# Substitutions in a nanobody designed against a YCII-related protein

The target is a YCII-related domain-containing protein from Alphaproteobacteria.

Target sequence: MHYALLIHEPEAESYPDGESGQAWLDILAAHTAYGQEMGAAGVFVGGAGLKRTDAATTVRVTPQGRTVHDGPYAETREQLGGLYMIDVPDLDAAIEWAKKLPIARTGSIEIRPMLPPPPQG

Starting nanobody, numbered sequentially: QVQLVESGGGLVQAGGSLRLSCAASGRGVKILVMGWFRQAPGKERDIVAAIIWDSGRTYYADSVKGRFTISRDNAKNTVYLQMNSLKPEDTAVYYCNAVTIDLESGTMERSWGQGTQVTVSS

Modelled complex:
């Protein structure tokens, strides 16, 4: 069964020196090792890190049309910084992988079951 | 970005041996893990063996421990599966698998080979 692991961290507090800082280099190495362990266990499907919210652009869709705004969709305490997609037997297995997911200081890993592929049509 | 080419499958008698090879090619990627999955008719694709590319640490499914050996040649970006003491239940399509990082985007990706048939007759 496929799950998304959505990684939320307070990016300014976790990575105060940005993508050249030691905290960033350390978390990259940890995620590399984590990806290796998932791959070796046969559960890895995909994953990516995201740039910080100052690089985000939001398109809002309303009945009045579509508008483009700089920044993330909302101001939040923790920001989405990356994701994994995994293939595991059940939620309990997904939780065990989420408990091992590298987090620099504090954060949350949201586990979301993925929809099945669309019908081939 | 990564292309995986398997070879070495075929028909073999029970108790026999085969050696699978898989060469990875592609620019601007870092290999994290390579390994083998297999899919028997009517079954899901299951992990067989994996090797962590930089350390050489290996993993095996319980059903193949002691019979199969995974190894790598870093210079050739090639992974091997030596399959000994083959049993009819090892009959499957064997897929090479890689987990890589795209060095430009930082995306972690999973890639599959085309598959190679292994048939073990009793």
């Amino acid at each position: 069964m496929h799950y998304a692991l959505l990684i939320h961290e307070p990016e300014a507090e976790s990575y105060p020196d940005g993508e050249s800082g030691q905290a960033w280099l350390d978390i990259l190495a940890a995620h590399t090792a984590y990806g290796q362990e998932m791959g070796a266990a046969g559960v890895f499907v995909g994953g990516a890190g995201l740039k910080r919210t100052d690089a985000a652009t939001t398109v809002r869709v309303t009945p009045q049309g579509r508008t483009v705004h700089d920044g993330p969709y909302a101001e939040t305490r923790e920001q989405l910084g990356g994701l994994y997609m995994i293939d595991v037997p059940d939620l309990d297995a997904a939780i065990e992988w989420a408990k091992k997911l590298p987090i620099a200081r504090t954060g949350s890993i949201e586990i979301r079951p993925m929809l099945p592929p669309p019908p081939q049509g | 970005q990564v292309q995986l080419v398997e070879s070495g499958g075929g028909l073999v008698q029970a108790g026999g041996s085969l050696r699978l090879s898989c060469a990875a090619s592609g620019r601007g990627v870092k290999i994290l893990v390579m390994g083998w999955f297999r899919q028997a008719p009517g079954k899901e694709r299951d992990i067989v063996a994996a090797i962590i590319w930089d350390s050489g640490r290996t993993y095996y499914a319980d059903s193949v421990k002691g019979r199969f050996t995974i190894s790598r040649d870093n210079a050739k970006n090639t992974v091997y599966l030596q399959m000994n003491s083959l049993k009819p239940e090892d009959t499957a399509v064997y897929y090479c698998n890689a987990v890589t990082i795209d060095l430009e985007s930082g995306t972690m990706e999973r890639s599959w080979g085309q598959g190679t048939q292994v048939t073990v007759s009793s």

All structures and binding outcomes here are predicted from modeled complexes of nanobody and target, not measured.

## CDR1 and its surroundings

The first variant is K30R/I52L/V99W. In the starting nanobody, K30 has no steady target contact, I52 in CDR2 packs against target Q36, and V99 in CDR3 rests on target F44. By the model, this variant is much less likely to bind, and no reliable complex emerges. Tryptophan may be too bulky for the space beside target F44, although any of the substitutions could contribute.

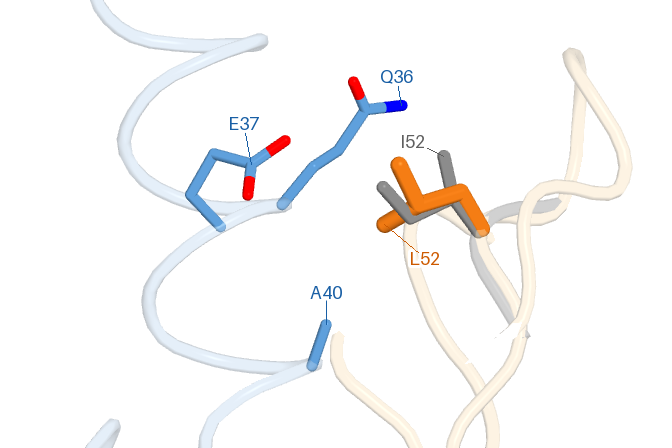
I52L near target Q36, E37 and A40, with the variant laid onto the earlier pose, the old side chain gray, the new one orange and target residues blue. Throughout, dashed lines are the polar contacts of just the one model drawn; the description keeps to bonds found in a majority of the models.

K30A shortens the same non-contacting CDR1 lysine. The model rates it more likely to bind than the start, and it becomes the running best. A30 makes no steady contact either, so the contacts do not explain the gain.

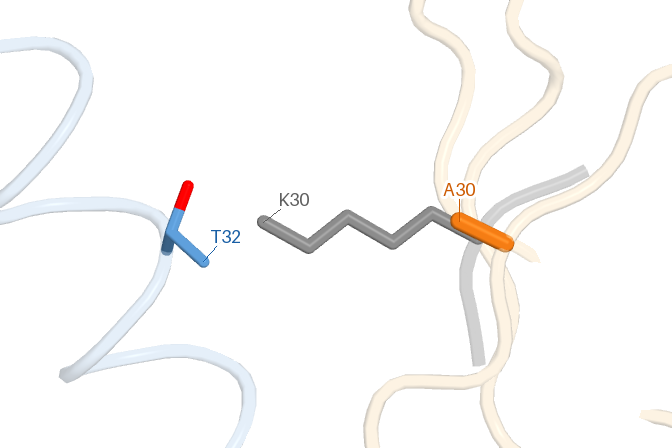
K30A with target T32.

## CDR3 along target F44 and the adjoining strand

V33A/M108W/R110K alters a CDR1 valine that packs against target Q36 and G39, along with two CDR3 residues. M108 lies on target F44 and G47 and forms a backbone-to-backbone hydrogen bond with the latter, while R110 covers target F44 and V45 and hydrogen-bonds to the F44 backbone. Binding becomes far less likely in the model, which cannot place the nanobody with confidence. Lost packing, a bulky indole and the missing guanidinium group are all plausible causes.

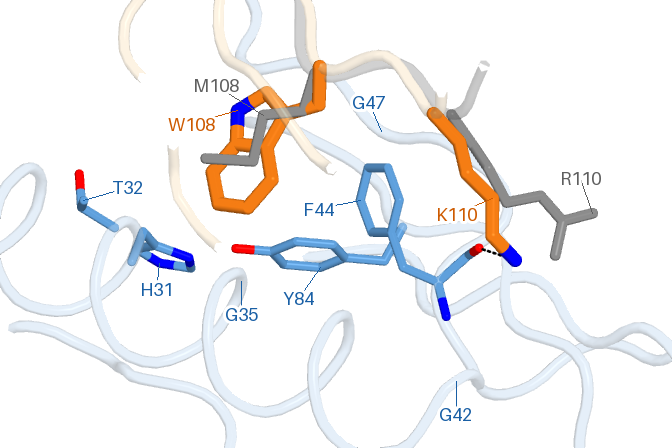
M108W and R110K with target H31, T32, G35, G42, F44, G47 and Y84.

V99I adds a methyl group to the valine that sits against target F44. This variant is less likely to bind than the running best, by the model. I99 keeps the same contact and gains no other, which suggests that valine already fills the available space.

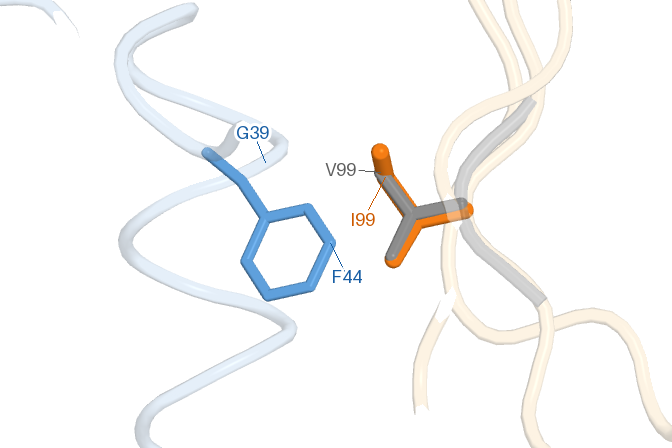
V99I with target G39 and F44.

In G106H/E109M, the glycine being replaced has no steady contact and the glutamate only grazes target F44. The model finds the pair more likely to bind, so both are carried forward. H106 now brushes L28 in a target helix, and M109 remains at the fringe of target F44. Longer reach at 106 or the loss of a negative charge at 109 may help, but the two effects cannot be separated.

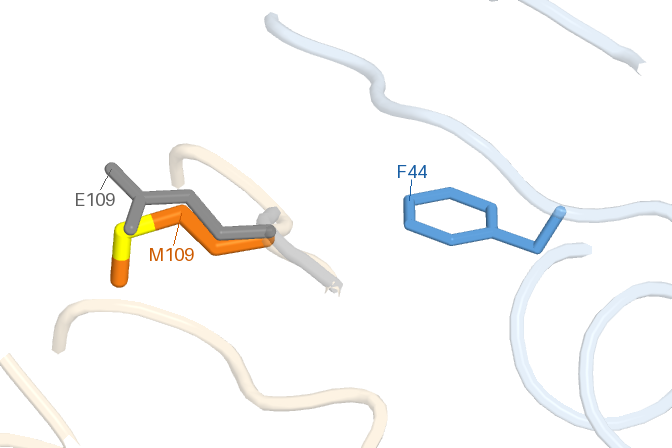
E109M with target F44.

D54S/H106I/M108Q replaces a CDR2 aspartate that hydrogen-bonds to target Q36, the histidine near target L28, and the methionine that packs on target F44 and pairs with target G47. The result is much less likely to bind, according to the model, and has no dependable pose. Serine may be too short to reach target Q36, and glutamine's polar amide may suit the aromatic surface less well than methionine does.

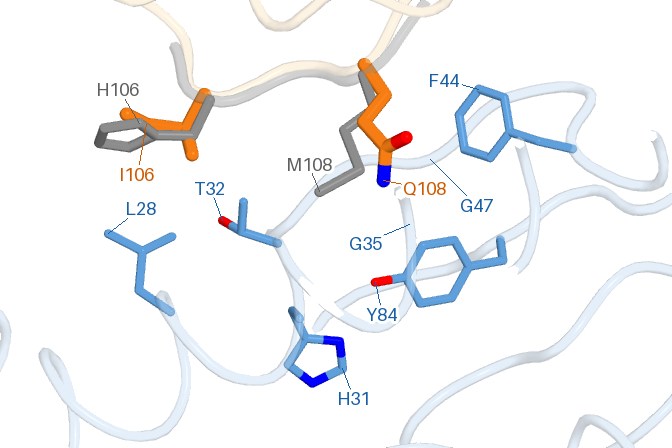
M108Q and H106I laid onto the earlier pose, with target L28, H31, T32, G35, F44, G47 and Y84.

R57K/T107W/R110E changes a CDR2 arginine that forms a salt bridge with target E37, a threonine that skims target G47 and A48, and the arginine over target F44 and V45. By the model, it is less likely to bind. W107 packs against target A48 and nanobody L32 gains contact with target T32, but K57 loses the salt bridge and E110 retains only the packing on target F44. Glutamate cannot donate arginine's hydrogen bond to a backbone carbonyl, and the polar losses probably outweigh the added packing.

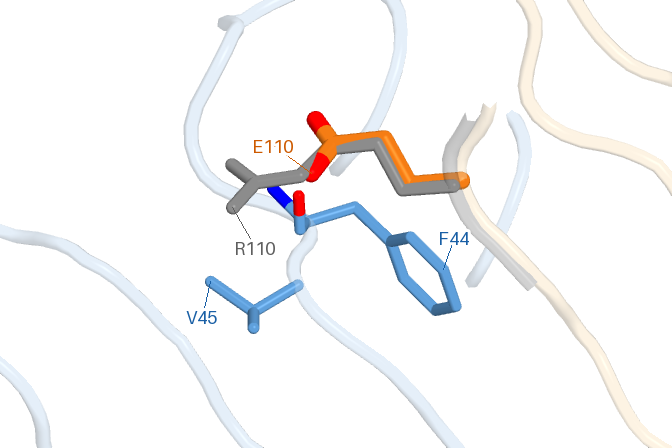
R110E with target F44 and V45.

L103T/T107V/M109R involves a leucine with no steady contact, the threonine near target G47 and A48, and the methionine at the edge of target F44. This combination is more likely to bind in the model and takes over as the running best. The new side chains touch the target as little as the old ones, but nanobody H106 gains a backbone-to-backbone hydrogen bond with target G49. Valine favors extended backbones, so V107 may help align CDR3 with the target strand, though no substitution is tested alone.

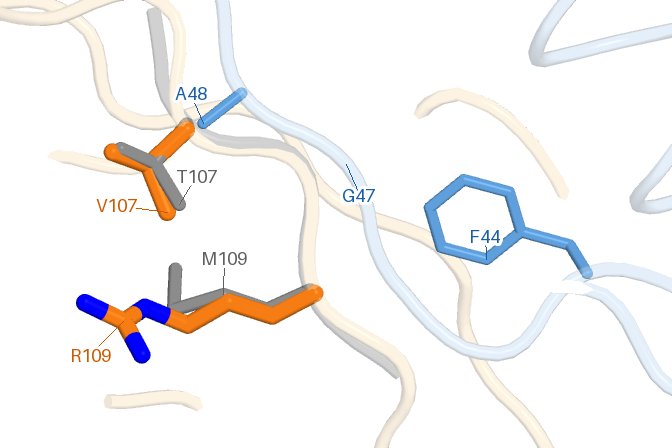
T107V and M109R with target F44, G47 and A48.

## The face over target Q36, A40 and F44

I52S/Y59N/V99N puts small polar residues in place of side chains that pack against target Q36, A40 and F44, respectively. The model makes binding much less likely. S52 only just reaches target A40, N59 hydrogen-bonds to that residue's backbone, and N99 stays against target F44. Nanobody L32 gains a backbone hydrogen bond to target Q36, and H106 gains hydrogen bonds to target T32 and the L28 backbone. These bonds apparently fail to repay the lost nonpolar packing, perhaps because polar groups must shed water to form them.

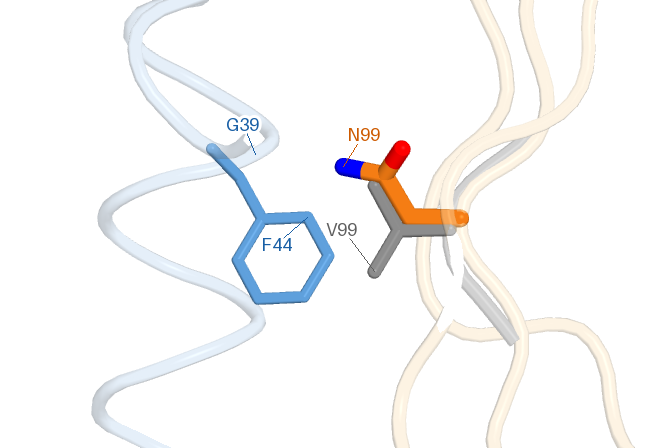
V99N with target G39 and F44.

V33I enlarges the CDR1 valine lying on target Q36 and G39. It is less likely to bind than the running best, by the model. I33 keeps both contacts and adds target A40, and the nanobody L32 backbone hydrogen-bonds to target Q36. However, nanobody A50 loses its packing on target A40, and D54 loses its hydrogen bond to target Q36. The extra methyl group seems to nudge CDR2 away from the helix.

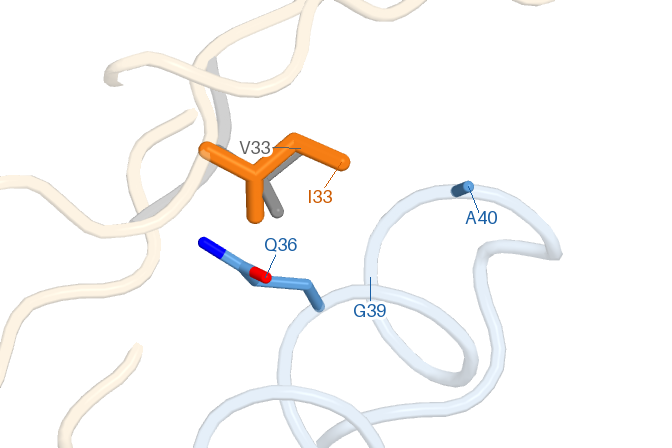
V33I with target Q36, G39 and A40.

A50F/R110L replaces the alanine against target A40 and the arginine that covers target F44 and V45. Modeled binding is far less likely, with no trustworthy arrangement of the two proteins. A phenyl ring may not fit where a methyl group already meets the helix, and leucine cannot supply arginine's side-chain hydrogen bond.

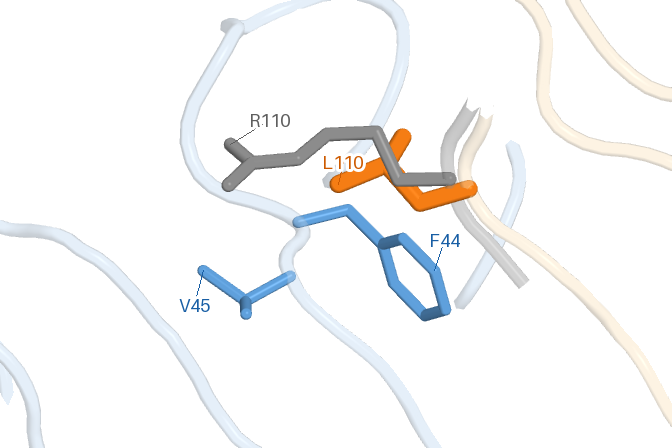
R110L laid onto the earlier pose, with target F44 and V45.

L32F/D54H/V99A changes a leucine in light contact with target T32 and Q36, the aspartate bonded to target Q36, and the valine on target F44. The model rates this variant much less likely to bind. Both F32 and A99 pack against target F44, while H54 has no steady partner. Nanobody M108 adds packing on target G47, and R110 trades its bond to the target F44 backbone for backbone pairing with target V45 and a salt bridge with target D87. Nanobody H106 loses its packing on target L28 and its bond with target G49. The pattern suggests that CDR3 shifts into a less favorable position as the CDR2 hydrogen bond is lost.

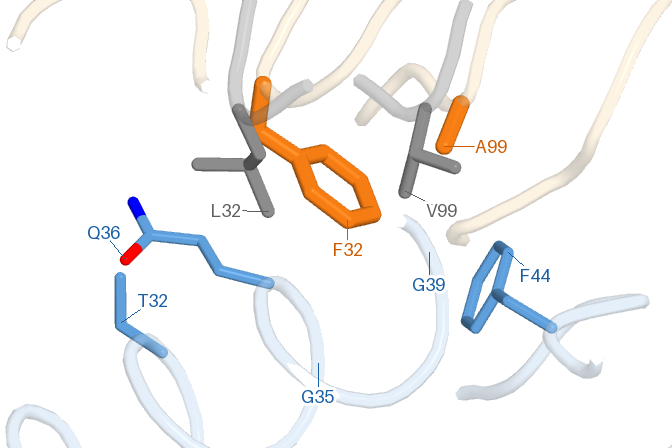
L32F and V99A with target T32, G35, Q36, G39 and F44.

## Hydrogen bonds at the strand and helix

Y59F/M108P removes the hydroxyl from the tyrosine on target A40 and replaces the methionine that packs on target F44 and pairs with target G47. Binding is much less likely, by the model. F59 still packs against target A40, and P108 against target F44 and G47, but the backbone bond at 108 disappears, as do the contacts of nanobody H106 with target L28 and G49. Proline has no backbone NH and disrupts strand pairing, making it the likelier cause, although it is not tested alone.

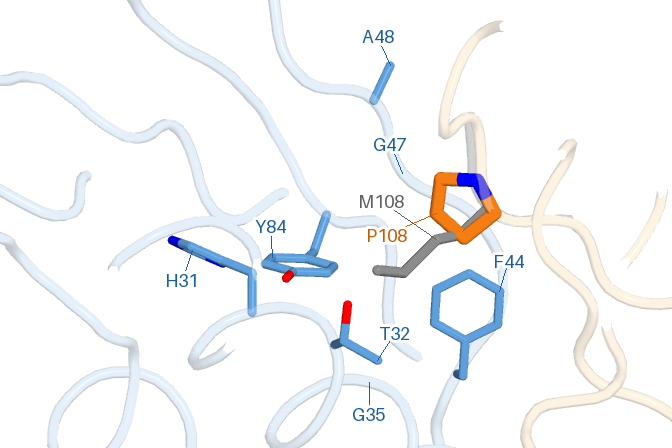
M108P with target H31, T32, G35, F44, G47, A48 and Y84.

V33A/M108R/R110K alters the valine on target Q36 and G39, the methionine on target F44, and the arginine over target F44 and V45. The model judges it far less likely to bind and gives no reliable pose. A charge at 108 may be costly beside the aromatic ring. However, V33A/R110K also appears with M108W, with the same outcome, so that shared pair could account for both results.

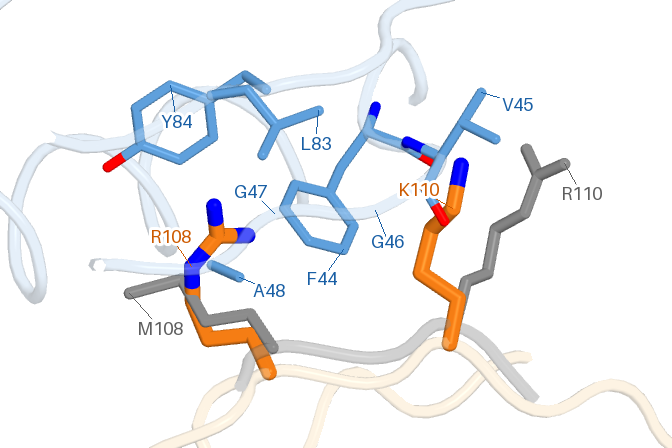
M108R and R110K laid onto the earlier pose, with target F44, V45, G46, G47, A48, L83 and Y84.

D54S on its own shortens the aspartate that hydrogen-bonds to target Q36. This single substitution leaves the nanobody much less likely to bind in the model. The pose changes, and S54 hydrogen-bonds to target D26 instead. The aspartate therefore appears to help fix the nanobody's orientation, and its loss may be enough to explain the earlier D54S/H106I/M108Q result.

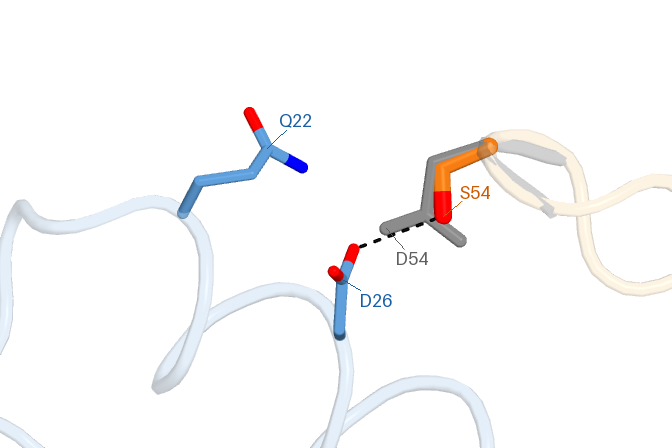
D54S with target Q22 and D26, with the old binder laid onto the new pose.

## What the target wants from a binder

The best design overall carries K30A/L103T/G106H/T107V/E109M with position 109 then changed to arginine, a net E109R. By the model, it is much more likely to bind than the start, and its interface is predicted with confidence.

Final nanobody: QVQLVESGGGLVQAGGSLRLSCAASGRGVAILVMGWFRQAPGKERDIVAAIIWDSGRTYYADSVKGRFTISRDNAKNTVYLQMNSLKPEDTAVYYCNAVTIDTESHVMRRSWGQGTQVTVSS

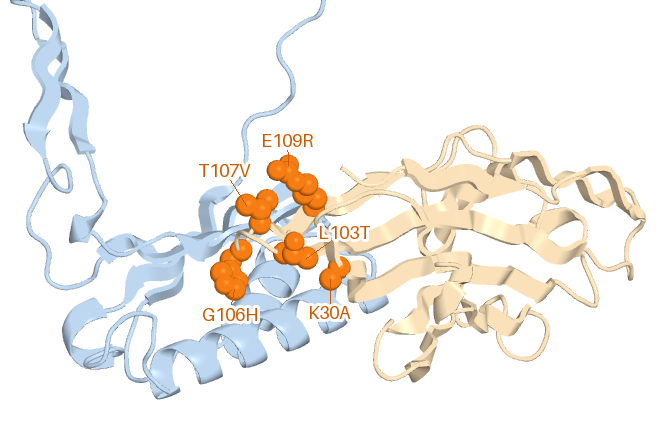
The whole final complex, with the target pale blue, the binder pale orange and side chains that differ from the start as orange spheres.

The predictions favor a close, mostly nonpolar fit over the target helix. Nanobody V33 and I52 pack against target Q36, A50 and Y59 cover target A40, and framework F37 and I47 meet target G42 in the following loop. Aspartate is favored at nanobody position 54, where it hydrogen-bonds to target Q36. Valine is preferred at nanobody positions 33 and 99, where even isoleucine lowers the predicted likelihood of binding.

Around target F44, the predictions favor nanobody V99, a flexible nonpolar M108, and R110, which both packs and donates a hydrogen bond. The evidence for the last two comes only from combined substitutions. CDR3 is best kept able to pair with the target strand, through the backbones of M108 with target G47 and H106 with target G49, while the histidine side chain rests on target L28.

The predictions argue against adding bulk at the snug positions, exchanging nonpolar packing for small polar residues, and placing proline in the pairing segment. All the modeled gains come from positions that begin with little or no target contact, with the central packing residues left in place.